# Antibody mutations against a heavy metal transporter

The target is a heavy metal transporter from Candidatus Woesearchaeota, possibly a single domain of it.

Target sequence: MKTINIQTTGMHCSSCEMLVSEALEDLPGVSKAAADHKTGKISVTFDEQQSSVEAIKDCIKEQGYEA

Starting antibody Fv, numbered sequentially along each chain: VH: QVQLQESGPGLVKPSETLSLTCTVSGGKMSGYFQLWGWIRQPPGKGLEWIGSIHASGSTYYNPSLKSRVTISVDTSKNQFSLKMNSMTAADTAVYYCARERLMLGPYSDSISSAKIEYWGQGTLVTVSS VL: QSALTQPPSVSGAPGQRVAISCTGSSALIGEGSSVHWYQQLPRTAPKLLIYGNDRRLSGVPDRFSGSQSGTSASLVITGLQPEDEADYFCQSTDASTLITVFGTGTKVTVL

Structure prediction before any mutation:
């Protein structure tokens, strides 16, 4: 398991945090995601053999944010 | 990867009730921003959304079909279902189950839209005597 | 009952540009709306192609692009390829009711 922090833009509320965290935790290999709309940082804990940074960033973009 | 599979009878007699089940694998059904939907397509024609259900039990129906449609969910079985009464030949179609993702508006924490993330392969339901 | 209208068909030769319009009421397409687009290849289920008016799903070629202006949305395919021959549907949601509406559908033919 590896934990990374990704800087993003576009989140404006606590509901945005829930949306992106839920979508990330739906990805294979992701065990935890925590987003902070005030800083734009998203912390993701994942299994490197099942997922990748590229897949995580793609998921964040699919929710309408820049990563 | 989330997968959706429709099951149920392929033939329904006029005036009878259609009953379909969608089995969800590769994911949970308890997401706060997820809806579970039914969409149909008559042969050679366009897509018609039937309705959607949230894991909490909240339902949303196409107004033109609402009087004869019931959608239900059983998260413990990873299933949701469609029941459509009073079937006619006009209801002959491919029926798809789907997972939808709710999206927020750009300047509010209100839900503004839903996109269809995953579709089942579809099941043909023919209404014939 | 709101509707989203698309042309029934468009066609182009390989390498050309085609555009598909999607028009509706201001309740479905307007300021703050999100229009999504689906590709349906023959005898297959539809698949999401463009979401949120102009964002491509991962793996979708960059020759596909979307836009929205006024009460109209558009899907554009540049550099048209034979494998792009399919039916295309727009979709929106009435935010006040969460009722989903599909467009009437457009058949793209590659000449």
């Amino acid at each position: 398991m590896k934990t990374i922090n990704i800087q993003t833009t576009g989140m404006h509320c606590s509901s945005c945090e829930m949306l992106v965290s839920e979508a990330l935790e739906d990805l294979p290999g992701v065990s935890k995601a925590a987003a902070d709309h005030k800083t734009g940082k998203i912390s993701v804990t994942f299994d490197e053999q099942q997922s990748s940074v590229e897949a995580i960033k793609d998921c964040i973009k699919e929710q309408g944010y820049e990563a | 990867q989330v997968q959706l599979q429709e099951s149920g009878p392929g033939l329904v007699k006029p005036s009878e009730t259609l009953s379909l089940t969608c089995t969800v694998s590769g994911g949970k059904m308890s997401g706060y921003f997820q809806l579970w939907g039914w969409i149909r397509q008559p042969p050679g024609k366009g897509l018609e959304w039937i309705g959607s259900i949230h894991a909490s039990g909240s339902t949303y129906y196409n107004p033109s079909l609402k009087s004869r449609v019931t959608i239900s969910v059983d998260t413990s079985k990873n299933q949701f279902s469609l029941k459509m009464n009073s079937m006619t030949a006009a209801d002959t179609a491919v029926y798809y189950c789907a997972r939808e993702r709710l999206m927020l508006g750009p300047y509010s924490d209100s839900i503004s839209s839903a996109k269809i993330e995953y579709w089942g392969q579809g099941t043909l339901v023919t209404v014939s005597s | 009952q709101s509707a989203l209208t698309q042309p029934p068909s468009v066609s182009g030769a390989p390498g050309q540009r085609v555009a598909i319009s999607c028009t509706g009421s201001s309740a479905l397409i307007g300021e703050g709306s999100s229009v999504h687009w689906y590709q349906q290849l023959p005898r297959t289920a539809p698949k999401l192609l463009i979401y949120g008016n102009d964002r491509r799903l991962s793996g979708v070629p960059d020759r596909f692009s979307g836009s929205q202006s006024g009460t109209s949305a558009s899907l554009v395919i540049t550099g048209l390829q034979p494998e792009d021959e399919a039916d295309y549907f727009c979709q929106s949601t009435d935010a006040s009711t969460l009722i989903t509406v599909f467009g009437t559908g457009t058949k793209v033919t590659v000449l």

All structures and binding outcomes here are model predictions, not measurements.

## Trial 1: heavy Y32Q

Heavy Y32, in CDR-H1, rests against target M18 and hydrogen-bonds to target E22 through its backbone. All told, the Y32Q variant is predicted to bind about as well as the starting design, which remains the running best. Glutamine keeps the backbone bond and gives up M18, suggesting that the ring contributes little.

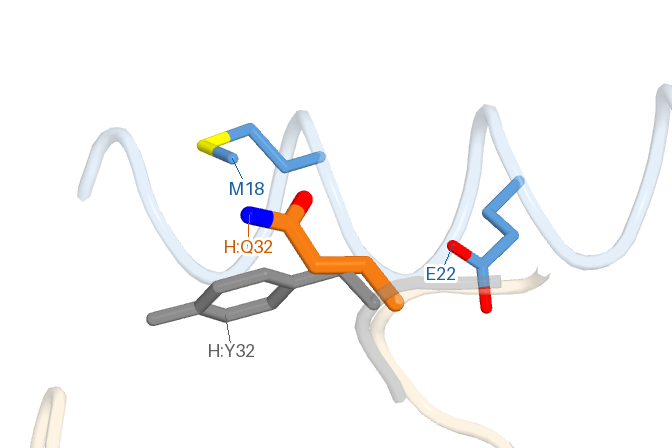
Heavy Y32Q beside target M18 and E22, with the old side chain gray, the new one orange and target residues blue. Dashes in these pictures mark polar contacts in a single prediction; a bond that most other predictions lack is treated as absent in the text.

## Trial 2: light Y51T

Light Y51, a framework residue, lies against target E62 and hydrogen-bonds to the backbone of K61 and E62. Under Y51T, predicted affinity moves sharply upward, and this becomes the running best.

Threonine keeps only the E62 packing, but heavy M103 and K115 now reach target Q63, and light R55 bonds to the backbone of target Y65. The smaller side chain probably lets its neighbors settle against this helix end.

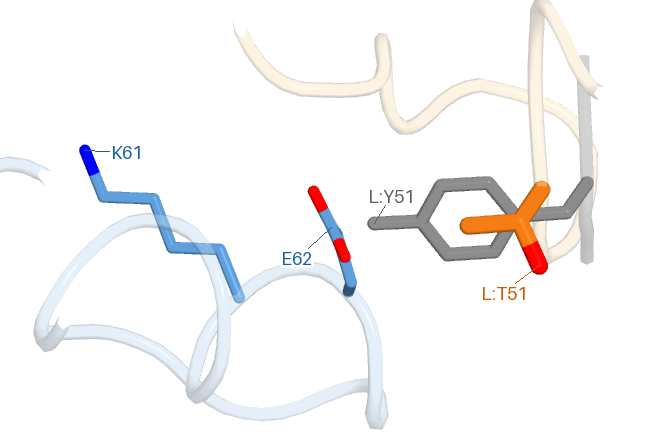
Light Y51T with target K61 and E62.

## Trial 3: heavy P106G

Heavy P106, in CDR-H3, makes a backbone hydrogen bond to H12 in a target loop. Status of P106G: predicted affinity diminished versus the running best. Heavy Y107 picks up contact with H12, but both heavy 106 and S108 lose their bonds to it. Proline's rigidity likely holds a loop shape that flexible glycine cannot.

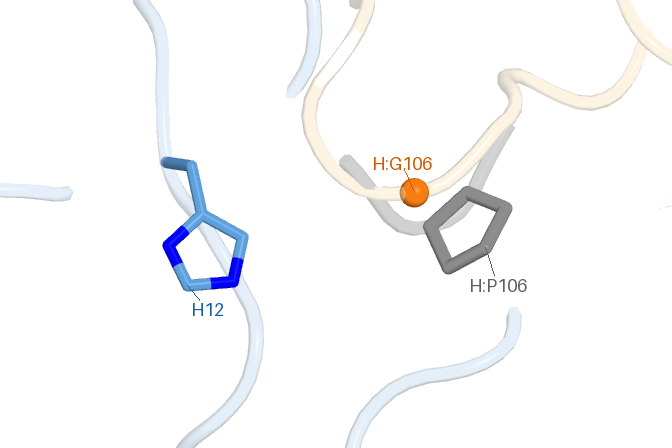
Heavy P106G with target H12.

## Trial 4: heavy Y32A+F33L

Both CDR-H1 residues bond to target E22 through their backbones, and heavy F33 also covers target M18, L19 and E22 along one helix. Given Y32A+F33L, the model expects greatly diminished binding.

The backbone bonds survive and heavy A32 touches M18, but leucine no longer packs against E22. Losing the broad ring at 33 is a plausible cause, though the two mutations are not separated here.

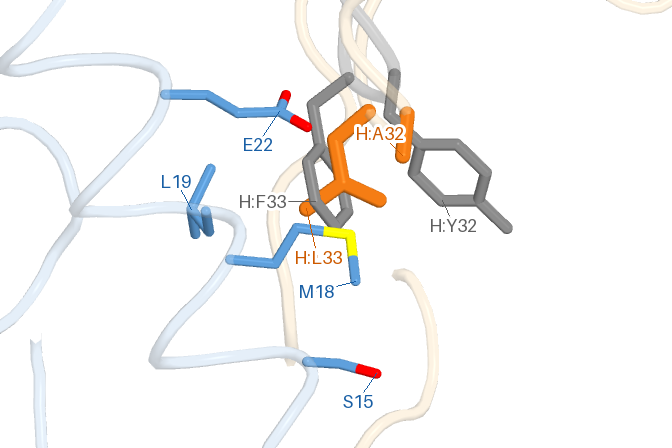
Heavy Y32A+F33L with target M18, L19 and E22.

## Trial 5: heavy Y32S + light T51Y

Heavy Y32 offers its backbone bond to target E22, while light T51 touches target E62. With Y32S+T51Y, the binder is predicted to grip the target far worse.

Serine keeps the E22 bond. Tyrosine recovers its bonds to the target backbone, but the Q63 and Y65 contacts gained in trial 2 disappear. That mirror image points to the bulk at light 51 as the likely cause.

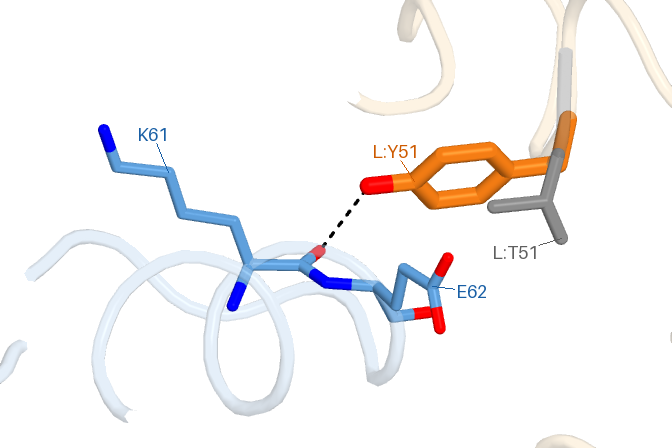
Light T51Y with target K61 and E62.

## Trial 6: heavy S108Q

Heavy S108, in CDR-H3, bonds to target H12 through its backbone. With S108Q, the predicted affinity for the target falls.

Glutamine bonds to the backbone of target G10 and H12 and lies against H12 and C16. However, heavy P106, D109 and M103 lose their contacts with target H12, C13 and Q63, respectively. The longer side chain seems to gain its contacts by displacing the loop.

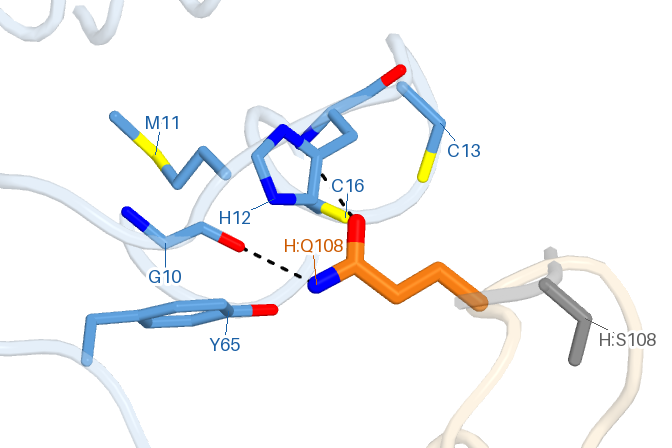
Heavy S108Q with target G10, H12, C13 and C16.

## Trial 7: heavy R101Q

Heavy R101, in CDR-H3, forms salt bridges with target E22 and D26 and leans on A23. All told, the R101Q variant binds much more weakly in the model. Glutamine loses all of these and only grazes target Q63, from which heavy M103 and K115 also detach. This acidic patch appears to need a long, positively charged partner.

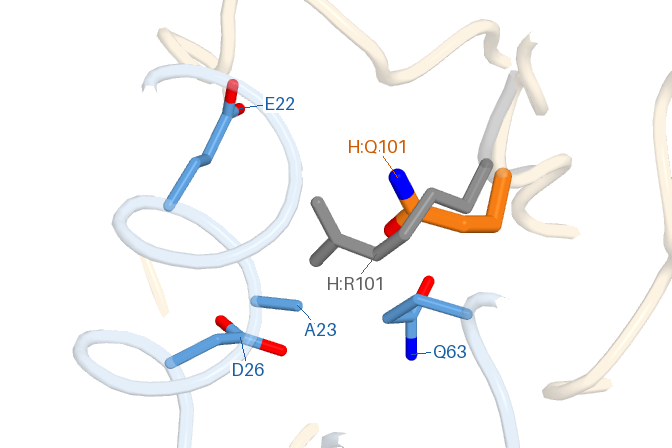
Heavy R101Q with target E22, A23, D26 and Q63.

## Trial 8: heavy K115R + light R55Y

Heavy K115, in CDR-H3, bonds to target Q63 and the E62 backbone. Light R55, in CDR-L2, touches target G64 and bonds to the backbone of K61, G64 and Y65. Under K115R+R55Y, computed affinity moves upward, and both mutations enter the running best.

Heavy R115 keeps only the Q63 bond. Light Y55 lies along target K61 and E62 and bonds to D58, while light S58 lets go of D58 and E62. A ring against those long side chains may be favorable, but neither mutation can be credited alone.

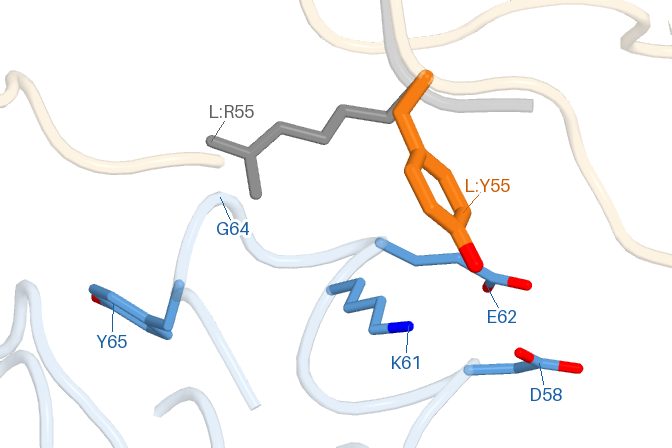
Light R55Y with target D58, K61, E62, G64 and Y65.

## Trial 9: heavy Y32R

In the running best, heavy Y32 contributes just its backbone bond to target E22. Status of Y32R: predicted affinity roughly retained, so tyrosine stays. Arginine keeps that bond and touches target M18, and heavy Q34 gains a bond to target D26. The added charge forms no salt bridge, which may be why it brings no benefit.

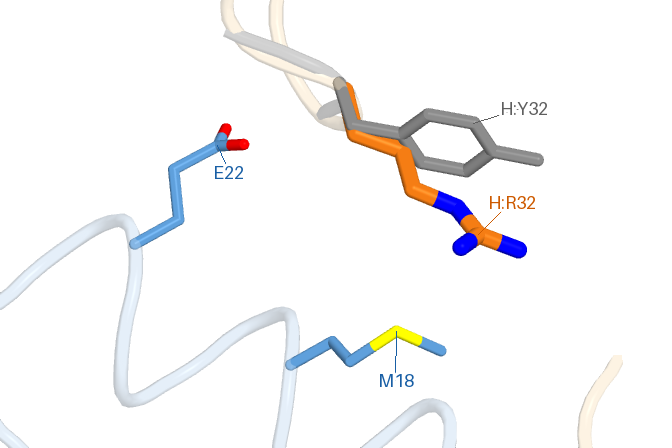
Heavy Y32R with target M18 and E22.

## Trial 10: heavy F33I

Heavy F33 spans target M18, L19 and E22. Given F33I, the model expects much weaker binding. Isoleucine loses M18, and the bonds from heavy R101, P106 and R115 to target E22, H12 and Q63 break as R115 turns to target E62. Hydrophobicity alone seems insufficient: a branched side chain probably cannot cover this helix as a flat ring does.

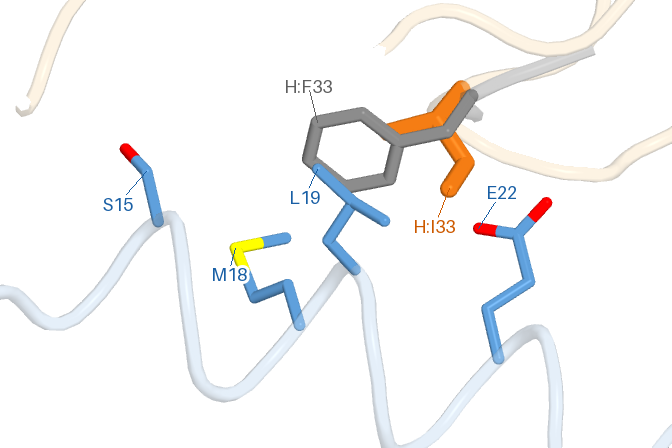
Heavy F33I with target M18, L19 and E22.

## Trial 11: heavy Q34L+L102M

Heavy Q34, in CDR-H1, only brushes target E22 and D26, and heavy L102, in CDR-H3, is at the fringe of target L19. With Q34L+L102M, the binder is predicted to grip the target better, and the pair joins the running best.

Both new residues remain peripheral, so the contacts do not explain the gain. Either or both might help support the binding loops.

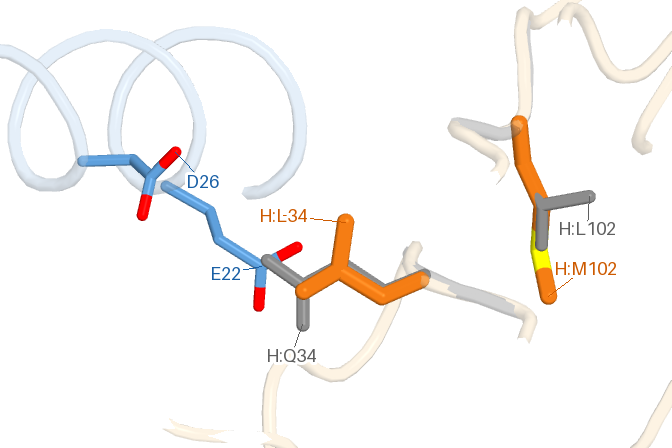
Heavy Q34L+L102M with target E22 and D26.

## Trial 12: heavy F33Y

Heavy F33 again sits over target M18, L19 and E22. With F33Y, predicted affinity stays about where it was, and phenylalanine is kept. Tyrosine preserves the same packing and backbone bond, supporting the idea that the aromatic ring is what matters. Heavy R101 loses its salt bridge to target E22 at no evident cost, while heavy R115 gains a bond to the target E62 backbone.

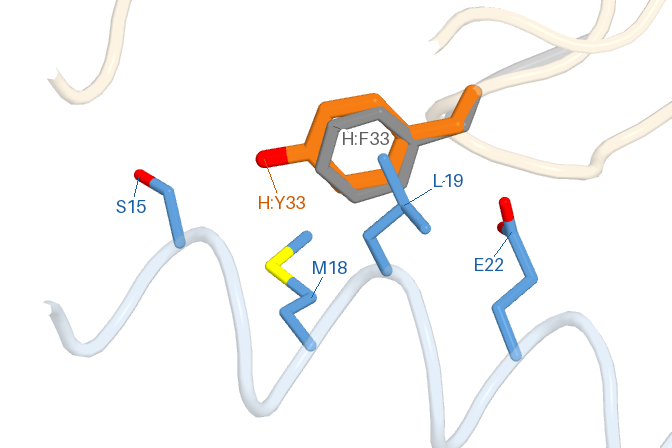
Heavy F33Y with target M18, L19 and E22.

## Trial 13: heavy Y32H

Heavy Y32 now touches target M18 as well as bonding to E22. All told, the Y32H variant is expected to bind much the same, leaving the running best unchanged. Histidine reproduces both contacts. The position is probably tolerant because its hydrogen bond comes from the backbone.

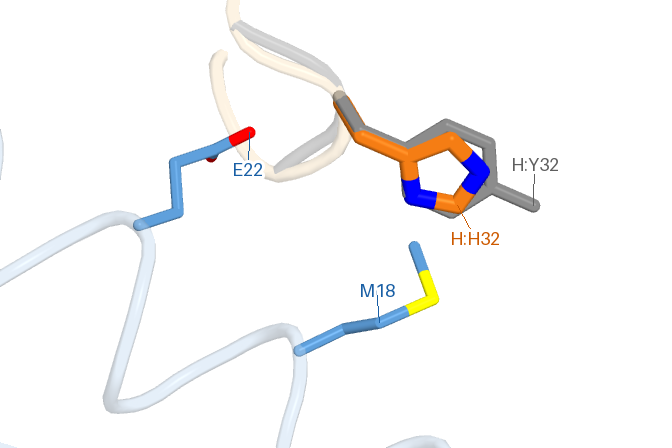
Heavy Y32H with target M18 and E22.

## Trial 14: heavy R101H + light Y55Q

Heavy R101 bridges target E22 and D26 and touches A23. Light Y55 bonds to target D58 and lies along K61 and E62. Under R101H+Y55Q, modelled affinity moves steeply downward.

Histidine, shorter and mostly neutral, loses both salt bridges and touches target L19 instead. Glutamine keeps the packing but not the D58 bond. Trial 7 suggests that losing the arginine could be enough, though both mutations may contribute.

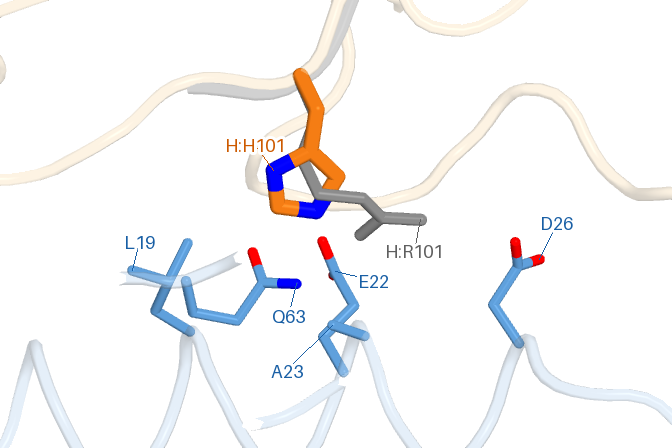
Heavy R101H with target L19, E22, A23 and D26.

## Trial 15: heavy G31N+F33A

Heavy G31, in CDR-H1, hardly reaches target E22, whereas heavy F33 covers target M18, L19 and E22. Status of G31N+F33A: predicted affinity greatly diminished versus the running best.

Asparagine now contacts E22 and heavy Y32 reaches L19, but alanine keeps only its backbone bond. The result fits the earlier losses of the ring at 33, although G31N is not tested alone.

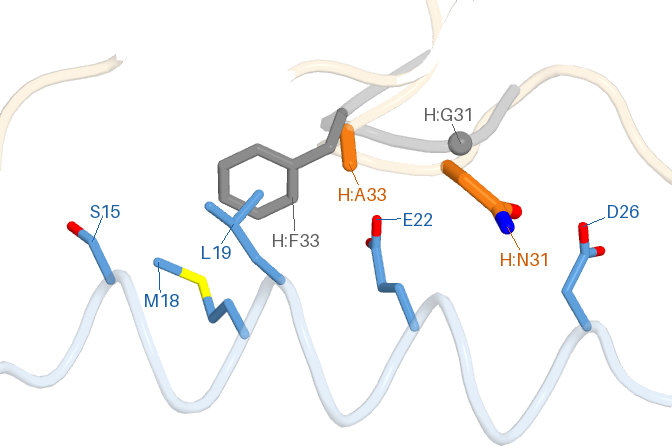
Heavy G31N+F33A with target M18, L19 and E22.

## Trial 16: heavy Y107R+R115Y

In CDR-H3, heavy Y107 skims target H12 and heavy R115 bonds to target Q63. Given Y107R+R115Y, the model expects far poorer binding.

Heavy R107 stays peripheral, and Y115 keeps the Q63 bond while touching target E62. Heavy E117 ends up near that like-charged E62, and heavy R101 loses its bridge to target E22. Removing a positive charge from this acidic neighborhood may hurt, but the mutations cannot be disentangled.

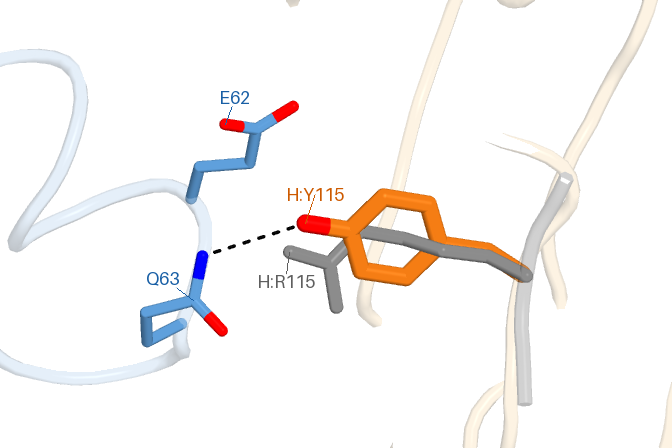
Heavy R115Y with target E62 and Q63.

## The final design

The overall best comes from trial 11. It carries heavy Q34L, L102M and K115R with light Y51T and R55Y, and is predicted to bind far better than the start, with a confidently modelled interface.

Final sequences: VH: QVQLQESGPGLVKPSETLSLTCTVSGGKMSGYFLLWGWIRQPPGKGLEWIGSIHASGSTYYNPSLKSRVTISVDTSKNQFSLKMNSMTAADTAVYYCARERMMLGPYSDSISSARIEYWGQGTLVTVSS VL: QSALTQPPSVSGAPGQRVAISCTGSSALIGEGSSVHWYQQLPRTAPKLLITGNDYRLSGVPDRFSGSQSGTSASLVITGLQPEDEADYFCQSTDASTLITVFGTGTKVTVL

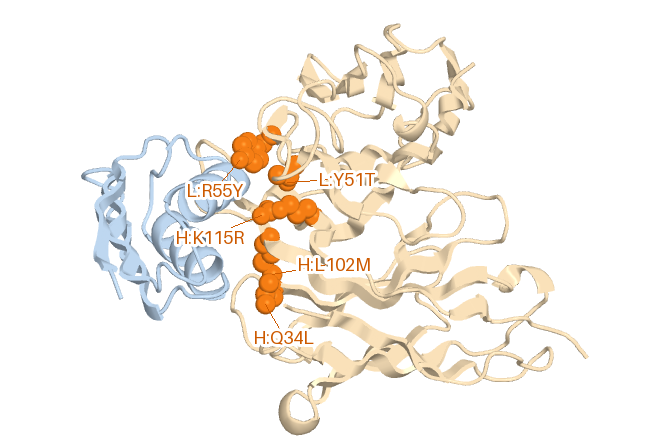
The whole final complex, with the target pale blue, the binder pale orange and side chains that differ from the start as orange spheres.

## What this target wants

On the target helix bearing M18, L19, E22 and D26, the predictions favor an aromatic ring at heavy 33, either phenylalanine or tyrosine, and arginine at heavy 101. Heavy R99 adds a salt bridge to D26 and heavy L104 covers target S15, C16 and L19, though neither is varied. Heavy 32 accepts quite different side chains. At the target's H12 loop, proline at heavy 106 and a small serine at 108 are preferred.

Around target D58 to Q63, the predictions favor threonine over tyrosine at light 51, apparently making room for heavy M103 and the basic residue at heavy 115 to reach Q63. Heavy R115 with light Y55, and heavy L34 with M102, are supported only as pairs.

The changes to avoid are an aliphatic residue at heavy 33, loss of the charge at heavy 101 or possibly 115, glycine at heavy 106, and added bulk at heavy 108 or light 51. In these models, extra contacts from one side chain can be a poor trade when its neighbors lose theirs.